Interviewer: What surface does the binder cover?

Designer: The target is an HTH LytTR-type domain-containing protein from Rudanella, possibly just one domain of it. Our nanobody lies across short helices, a strand and nearby loops, where polar and hydrophobic side chains mix with exposed backbone. Every outcome here is a prediction drawn from modeled complexes, with nothing measured.

Interviewer: Both chains are numbered sequentially. The target is: MLCSSPLQKPMLAGKDQSAYLRIPGYKNRLTVDQIVWVQGDGNYCRIHLVNGRQIMISQTLKVMEGILPQLTRIHKSSMVNPGHVQDIHTLPGHHTGSVRLTGGVELSVARRRLDGVMALFRQPQMA

The starting nanobody, our first template, is: EVQLVESGGGVVQPGGSLRLSCVASRIDYSLSLMAWYRQTPGNQRDWLATIISGDETVYADSVKGRFTVSRDNAKNTVYLQMNSLRPEDTALYYCRDGYLGYWGQGTLVTVSS

Modelled complex:
């Protein structure tokens, strides 16, 4: 697991679907589509990749949310790549829910965010 | 706005094969993060497989070893090769892009003896 120095921030480069993250101290490009979700832990984050590896970043989740507009915040401690959300599970009557991601991880969705997250999986309107 | 168009569905006997295609309506829209799903009436969509740029793939346990996702960037197309088909594979199959979340209209696969 690589950690970035607190003296440097990751930077997003490229455009649209070609976007990638440059991480100080990490040699390879990290395309955004490799990122499954980002876990916040106080002053640092863990980036969870599709291949199961993790990269630790010395930045808050709030900072990383600003750097990675492609990801969706679902909880105070997590943001997800919508392209890696496999399923959404809800508990009727409790207005609570969770998402299951590539690799099988299941994460809670904050109550106030649930409607927005469910909208990510609404079927396209038939034209 | 981008439309995704699935094709290649049809009727096939158990044990048979089909190849589904997913094509973007705009040539300048890259299909970098793509996933395949299927759905039966009254049920939620089931995730089947995901492909990312660089052609790394991930599969649901229910289809691993039988289904293969591939991409042809020159044709702006993602494929789902389905082998050893079973009656429970009968469903409407969708592709979905992971960048903007667009869904295709779906293509019907029926596996019946």
């Amino acid at each position: 697991m690589l950690c970035s120095s607190p003296l440097q921030k990751p930077m997003l480069a490229g455009k649209d679907q070609s976007a990638y993250l440059r991480i100080p101290g990490y040699k390879n490009r990290l395309t955004v589509d490799q990122i499954v979700w980002v876990q916040g832990d106080g002053n640092y984050c863990r980036i969870h990749l599709v291949n199961g590896r993790q990269i630790m970043i010395s930045q808050t989740l709030k900072v990383m949310e600003g750097i990675l507009p492609q990801l969706t915040r679902i909880h105070k401690s997590s943001m997800v790549n919508p392209g890696h959300v496999q399923d959404i599970h809800t508990l009727p009557g409790h207005h609570t829910g969770s998402v299951r991601l590539t690799g099988g991880v299941e994460l809670s969705v904050a109550r106030r965010r649930l409607d927005g997250v469910m909208a990510l999986f609404r079927q396209p309107q038939m034209a | 706005e981008v439309q995704l168009v699935e094709s290649g569905g049809g009727v096939v006997q158990p044990g048979g094969s089909l190849r589904l295609s997913c094509v973007a309506s705009r040539i300048d829209y890259s299909l970098s993060l793509m996933a395949w799903y299927r759905q039966t009436p009254g049920n939620q969509r089931d995730w089947l497989a995901t492909i990312i740029s660089g052609d790394e793939t991930v599969y649901a346990d229910s289809v691993k070893g039988r289904f293969t996702v591939s991409r042809d960037n020159a044709k702006n197309t993602v494929y789902l090769q389905m082998n050893s088909l079973r009656p429970e594979d009968t469903a409407l199959y969708y592709c979905r892009d992971g960048y903007l979340g667009y869904w295709g209209q779906g293509t019907l696969v029926t596996v019946s003896s």

What does the swap I52E do in CDR2?

Designer: It is predicted to diminish binding greatly. Ile52 rests against the target's Asp33 and Gln34, whereas the glutamate mutant has no reliable pose. A negative charge beside Asp33 probably repels it.

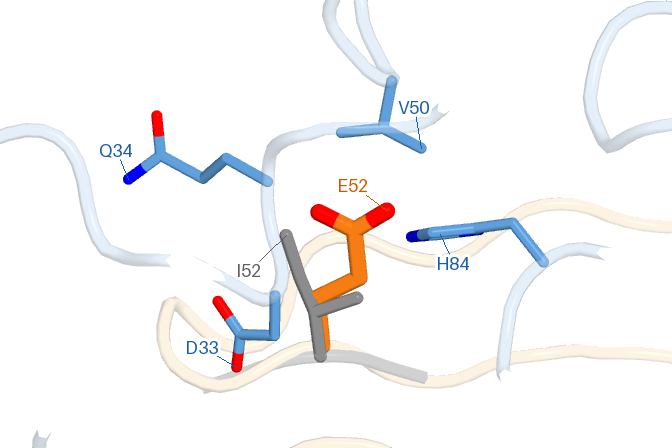
I52E overlaid on the template's pose near target Asp33, Gln34, Val50 and His84, with the old side chain gray, the new one orange and target residues blue. The close-ups each come from a single predicted structure, whose polar contacts are dashed; the text follows the consensus of the predictions, so the two can differ.

Interviewer: And G98A, in CDR3?

Designer: That mutant is inferior by the score. Gly98 only grazes the target's Asn81 and Gly83. Alanine packs against Gly83 and forms a backbone-to-backbone hydrogen bond with it, but the binder's Arg96 loses its bond to the backbone of target Pro82. The loop may need glycine's flexibility.

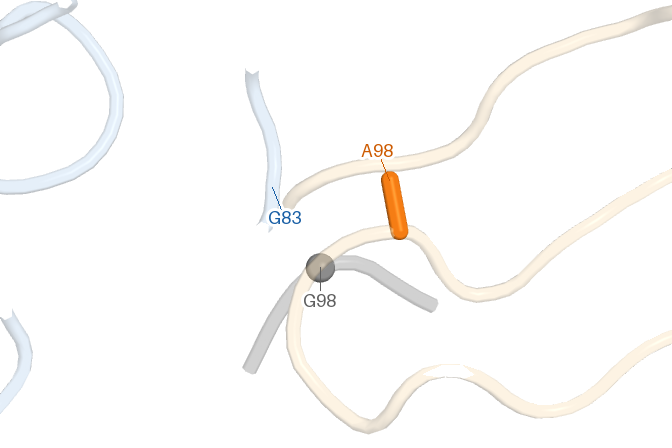
G98A beside target Gly83.

Interviewer: What about E56V, in CDR2?

Designer: It is predicted to boost binding, and becomes the template. Glu56 brushes the target's Val50 and Asn51, and valine brushes only Val50. Elsewhere, binder Arg45 gains a hydrogen bond to target Gln123, and binder Ser53 gains one to target Thr31. With so little direct contact, the benefit may come from how the loop settles.

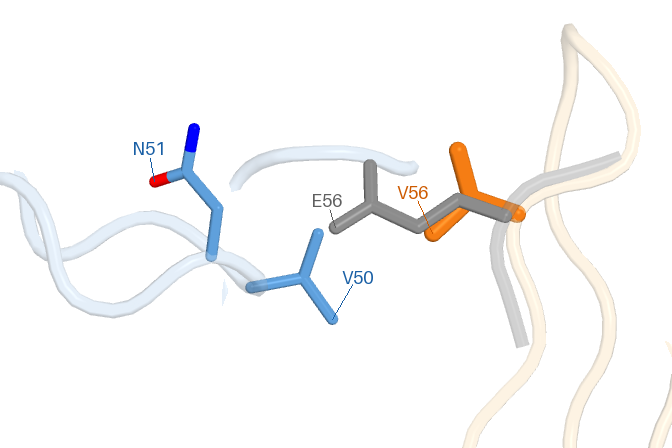
E56V near target Val50 and Asn51.

Interviewer: How does L33F fare in CDR1?

Designer: This mutant is predicted to bind better, so the template now carries Val56 and Phe33. Leucine lies against the target's Asp33, Gly83 and His84. Phenylalanine keeps all of them and reaches Asn81 as the pose shifts. Its flat ring seems to cover this patch more fully.

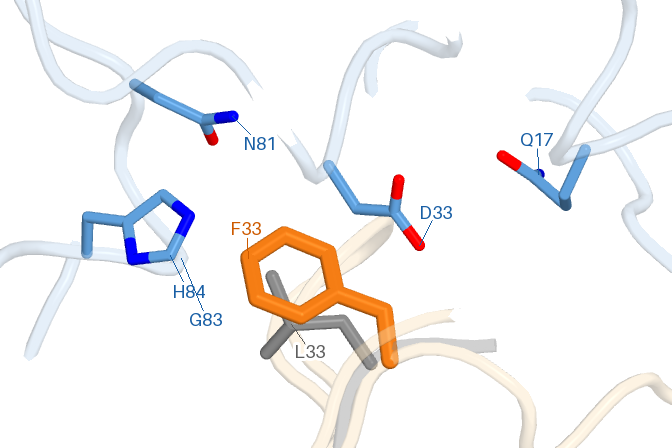
L33F with target Gln17, Asp33, Asn81, Gly83 and His84.

Interviewer: And Y29L, in the same loop?

Designer: It is far inferior by the score. In this template, Tyr29 just skims the target's Gly14, and leucine makes no lasting contact. The binder moves, bringing its Ile27 against target Gln17. These contacts don't explain so large a drop.

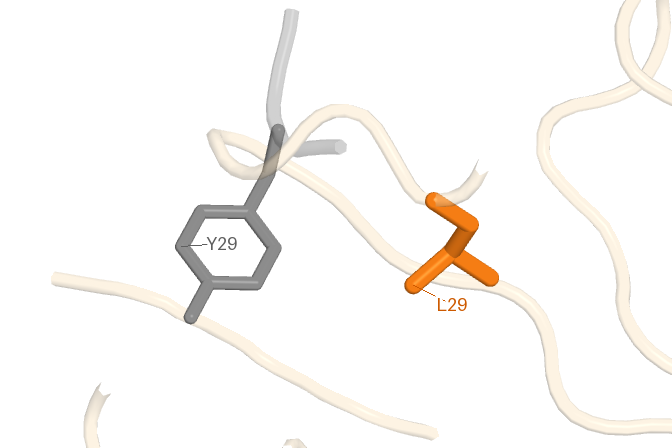
Y29L, with the old binder overlaid on the new pose and no target residue close enough to draw.

Interviewer: What happens with T50N, in CDR2?

Designer: The swap is predicted to diminish binding. Thr50 has no stable contact with the target, while asparagine hydrogen-bonds to target Thr102 in a shifted pose. The new bond may not repay the cost of that shift, or of stripping water from an amide.

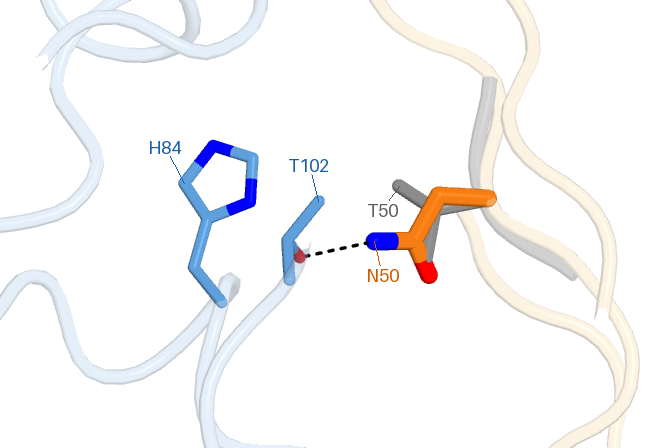
T50N near target His84 and Thr102.

Interviewer: What does Y29V give?

Designer: A mutant predicted to bind much worse. Valine loses tyrosine's faint touch on target Gly14, and the pose shifts. Binder Ile27 and Leu31 now lean on target Gln17, and the backbone of binder Asp28 hydrogen-bonds to it. Since both aliphatic replacements fare badly, the tyrosine may help shape CDR1.

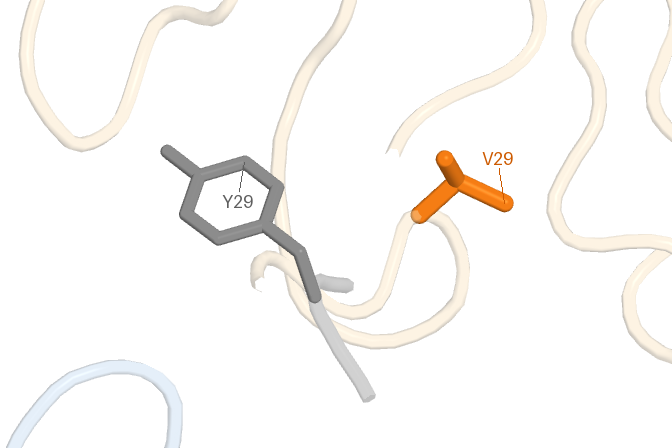
Y29V, with the old binder overlaid on the new pose and no target residue within drawing range.

Interviewer: How about I52M?

Designer: By the score, it is inferior. Ile52 now sits against the target's Asp33, Gln34 and Val50, and methionine trades Gln34 for His84. As the binder shifts, its Tyr37 leaves target Phe121 and its Ser53 loses the bond to target Thr31. The longer, flexible chain apparently seats the binder less well.

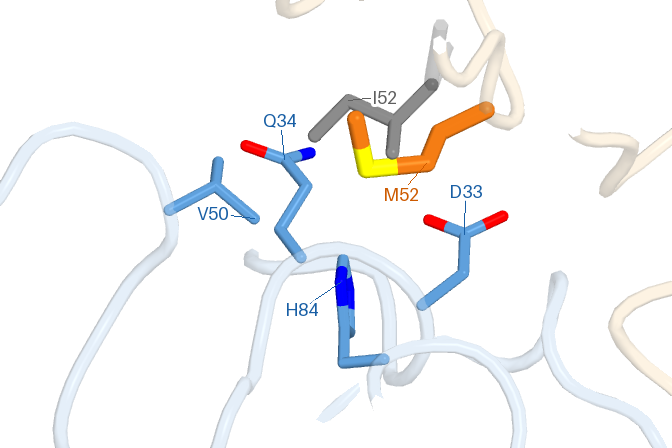
I52M among target Asp33, Gln34, Val50 and His84.

Interviewer: And I52V?

Designer: That is also predicted to bind worse than the template. The pose shifts, and valine holds on to target Asp33 but loses Gln34 and Val50. Being a carbon smaller than isoleucine, it probably cannot span the site.

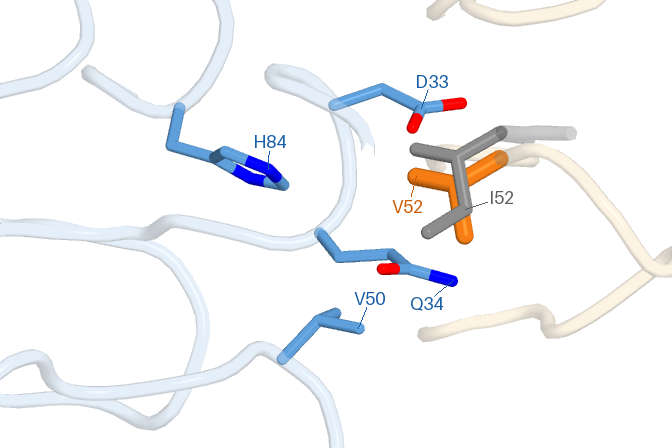
I52V with target Asp33, Gln34, Val50 and His84.

Interviewer: What does R96Y do in CDR3?

Designer: It is predicted to diminish binding sharply. Arg96 lies against the target's Phe121 and hydrogen-bonds to the backbone of Pro82 and Leu120. With tyrosine, no dependable pose emerges. Arginine can donate bonds to several backbone carbonyls at once, which a stiff ring with one hydroxyl is unlikely to match.

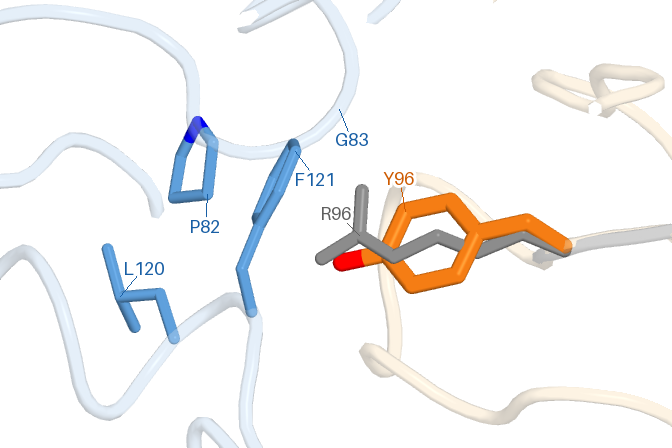
R96Y overlaid on the template's pose near target Pro82, Gly83, Leu120 and Phe121.

Interviewer: And adding a hydroxyl, with F33Y?

Designer: The mutant is far inferior by the score. Tyrosine still packs against the target's Asp33, Asn81 and Gly83, and hydrogen-bonds to Asn81 and the backbone of His84. However, phenylalanine's packing on His84 is gone and the pose shifts. Accommodating the hydroxyl may pull the ring out of place.

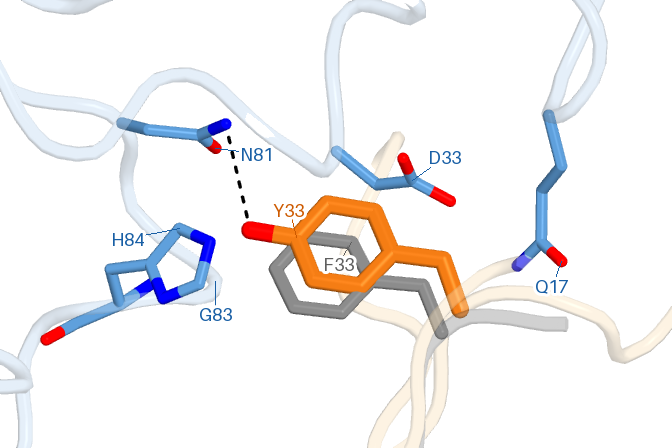
F33Y with target Gln17, Asp33, Asn81, Gly83 and His84.

Interviewer: What about F33W?

Designer: It is predicted to bind worse. Tryptophan meets the same target residues as phenylalanine, Asp33, Asn81, Gly83 and His84, so the contacts alone don't explain the loss. The shifted pose suggests the larger ring may fit less comfortably.

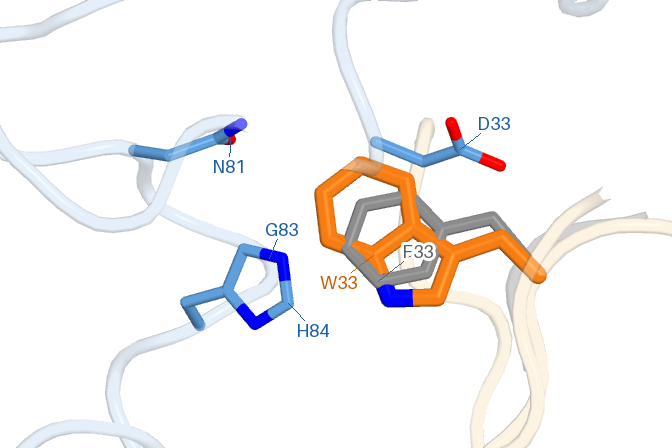
F33W against target Asp33, Asn81, Gly83 and His84.

Interviewer: How does V56A compare?

Designer: It comes out inferior by the score. Valine's light touch on target Val50 disappears with alanine. Given that valine also beats glutamate, a modestly sized hydrophobic group may suit this edge, though the contact evidence is thin.

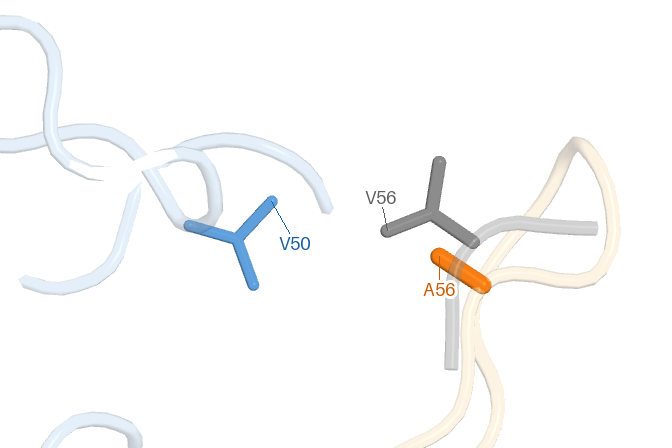
V56A near target Val50.

Interviewer: And Y99E, in CDR3?

Designer: This swap is predicted to diminish binding. Tyr99 rests on the target's Gln17, while glutamate finds no steady partner and the binder adopts a different pose. The ring likely offers a packing surface that a carboxylate cannot.

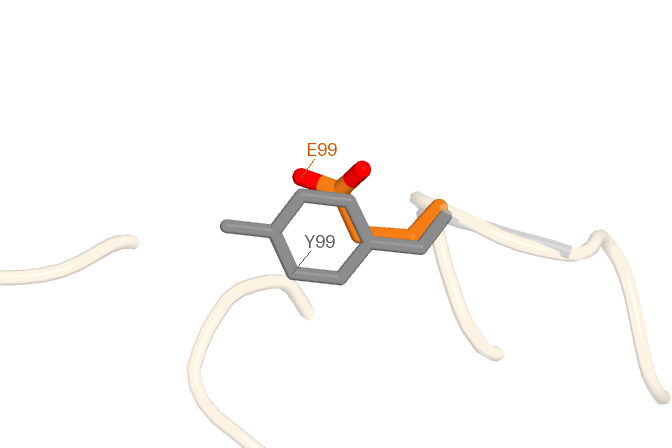
Y99E, with the old binder overlaid on the new pose and no target residue near enough to show.

Interviewer: What comes of G101L, in that loop?

Designer: It is superior by the score and joins the template. Gly101 makes no sustained contact, but leucine reaches the target's Pro82 and Leu120, plausibly covering hydrophobic surface that had gone unused. The pose shifts too: binder Trp103 gains packing on target Phe121, and the backbone of binder Ser30 hydrogen-bonds to target Gln17.

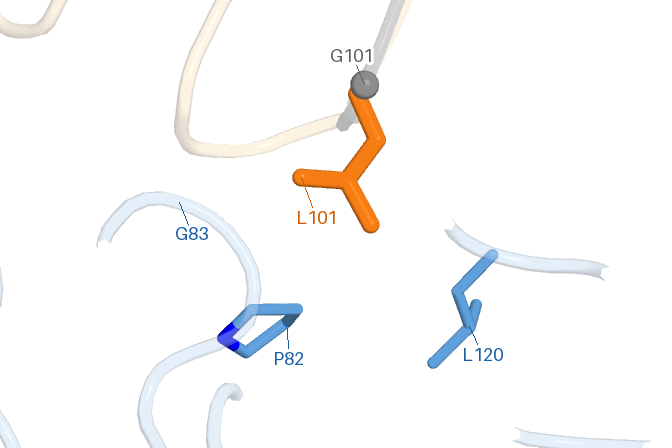
G101L beside target Pro82, Gly83 and Leu120.

Interviewer: What about I52N?

Designer: The mutant is predicted to bind far worse. Isoleucine's contacts with target Asp33, Gln34 and Val50 give way to no trustworthy pose. Asparagine is neutral, so charge repulsion cannot be the whole story here. The site appears to need a nonpolar side chain of isoleucine's shape.

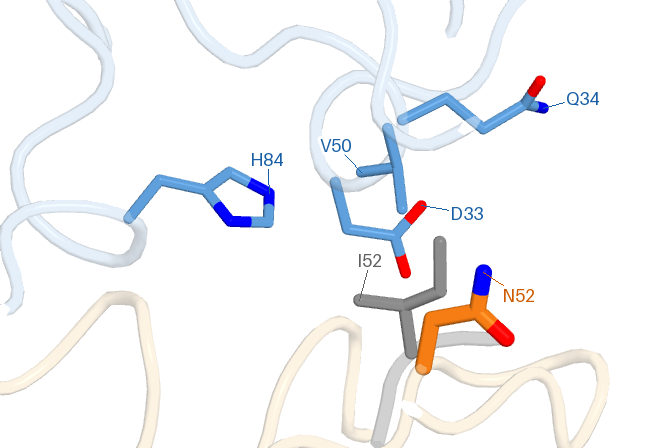
I52N overlaid on the template's pose near target Asp33, Gln34, Val50 and His84.

Interviewer: And S30F, in CDR1?

Designer: Predicted binding is about unchanged, and the template keeps serine. Phenylalanine loses serine's packing on target Gln17 but retains the backbone hydrogen bond to it. That bond needs no particular side chain, which may explain the tolerance.

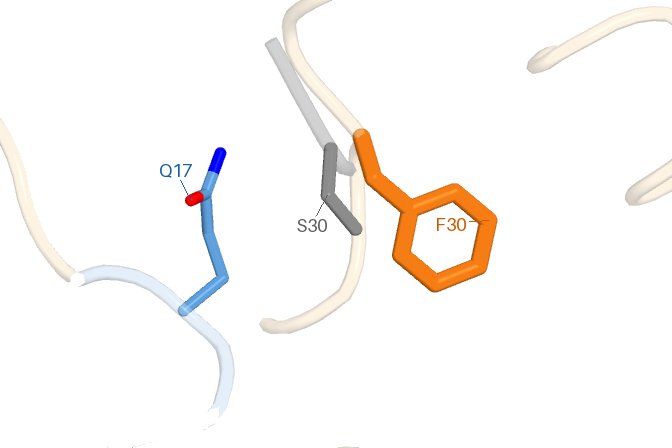
S30F beside target Gln17.

Interviewer: Which design is best overall?

Designer: The one carrying E56V, L33F and G101L, which is predicted to bind far better than the start and has a confidently modeled interface: EVQLVESGGGVVQPGGSLRLSCVASRIDYSLSFMAWYRQTPGNQRDWLATIISGDVTVYADSVKGRFTVSRDNAKNTVYLQMNSLRPEDTALYYCRDGYLLYWGQGTLVTVSS

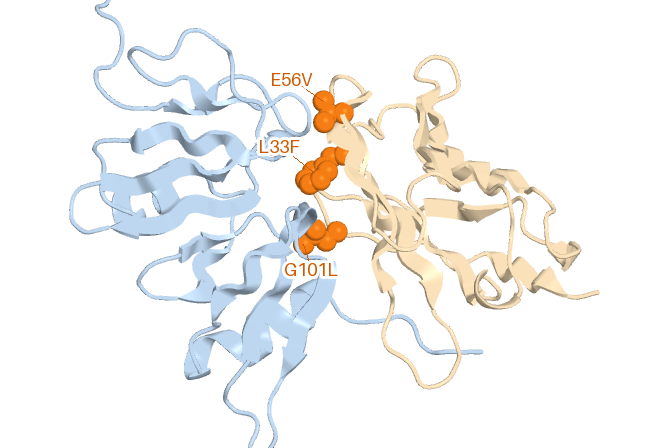
The final complex, with the target pale blue, the binder pale orange and the side chains that differ from the start as orange spheres.

Interviewer: So what does this target want from a binder?

Designer: The predictions favor closely fitted nonpolar side chains: Phe33 over the target's Asp33, Asn81, Gly83 and His84, Ile52 against its Asp33, Gln34 and Val50, and Leu101 on its Pro82 and Leu120. They favor Arg96 for reaching the target's backbone, tyrosines at binder positions 29 and 99 near target Gln17, valine at 56, glycine at 98 and threonine at 50.

In the modeled complex, binder Ser53 also hydrogen-bonds to target Thr31 and Asp33, while framework Tyr37 and Trp103 rest on target Phe121, though no swap tests those positions.

The predictions weigh against polar or resized side chains at binder position 52, a hydroxyl or larger ring at 33, and replacing Arg96, Tyr29 or Tyr99 with the residues tried. They also discourage chasing hydrogen bonds for their own sake, since G98A, T50N and F33Y each add such bonding and are all predicted to bind worse.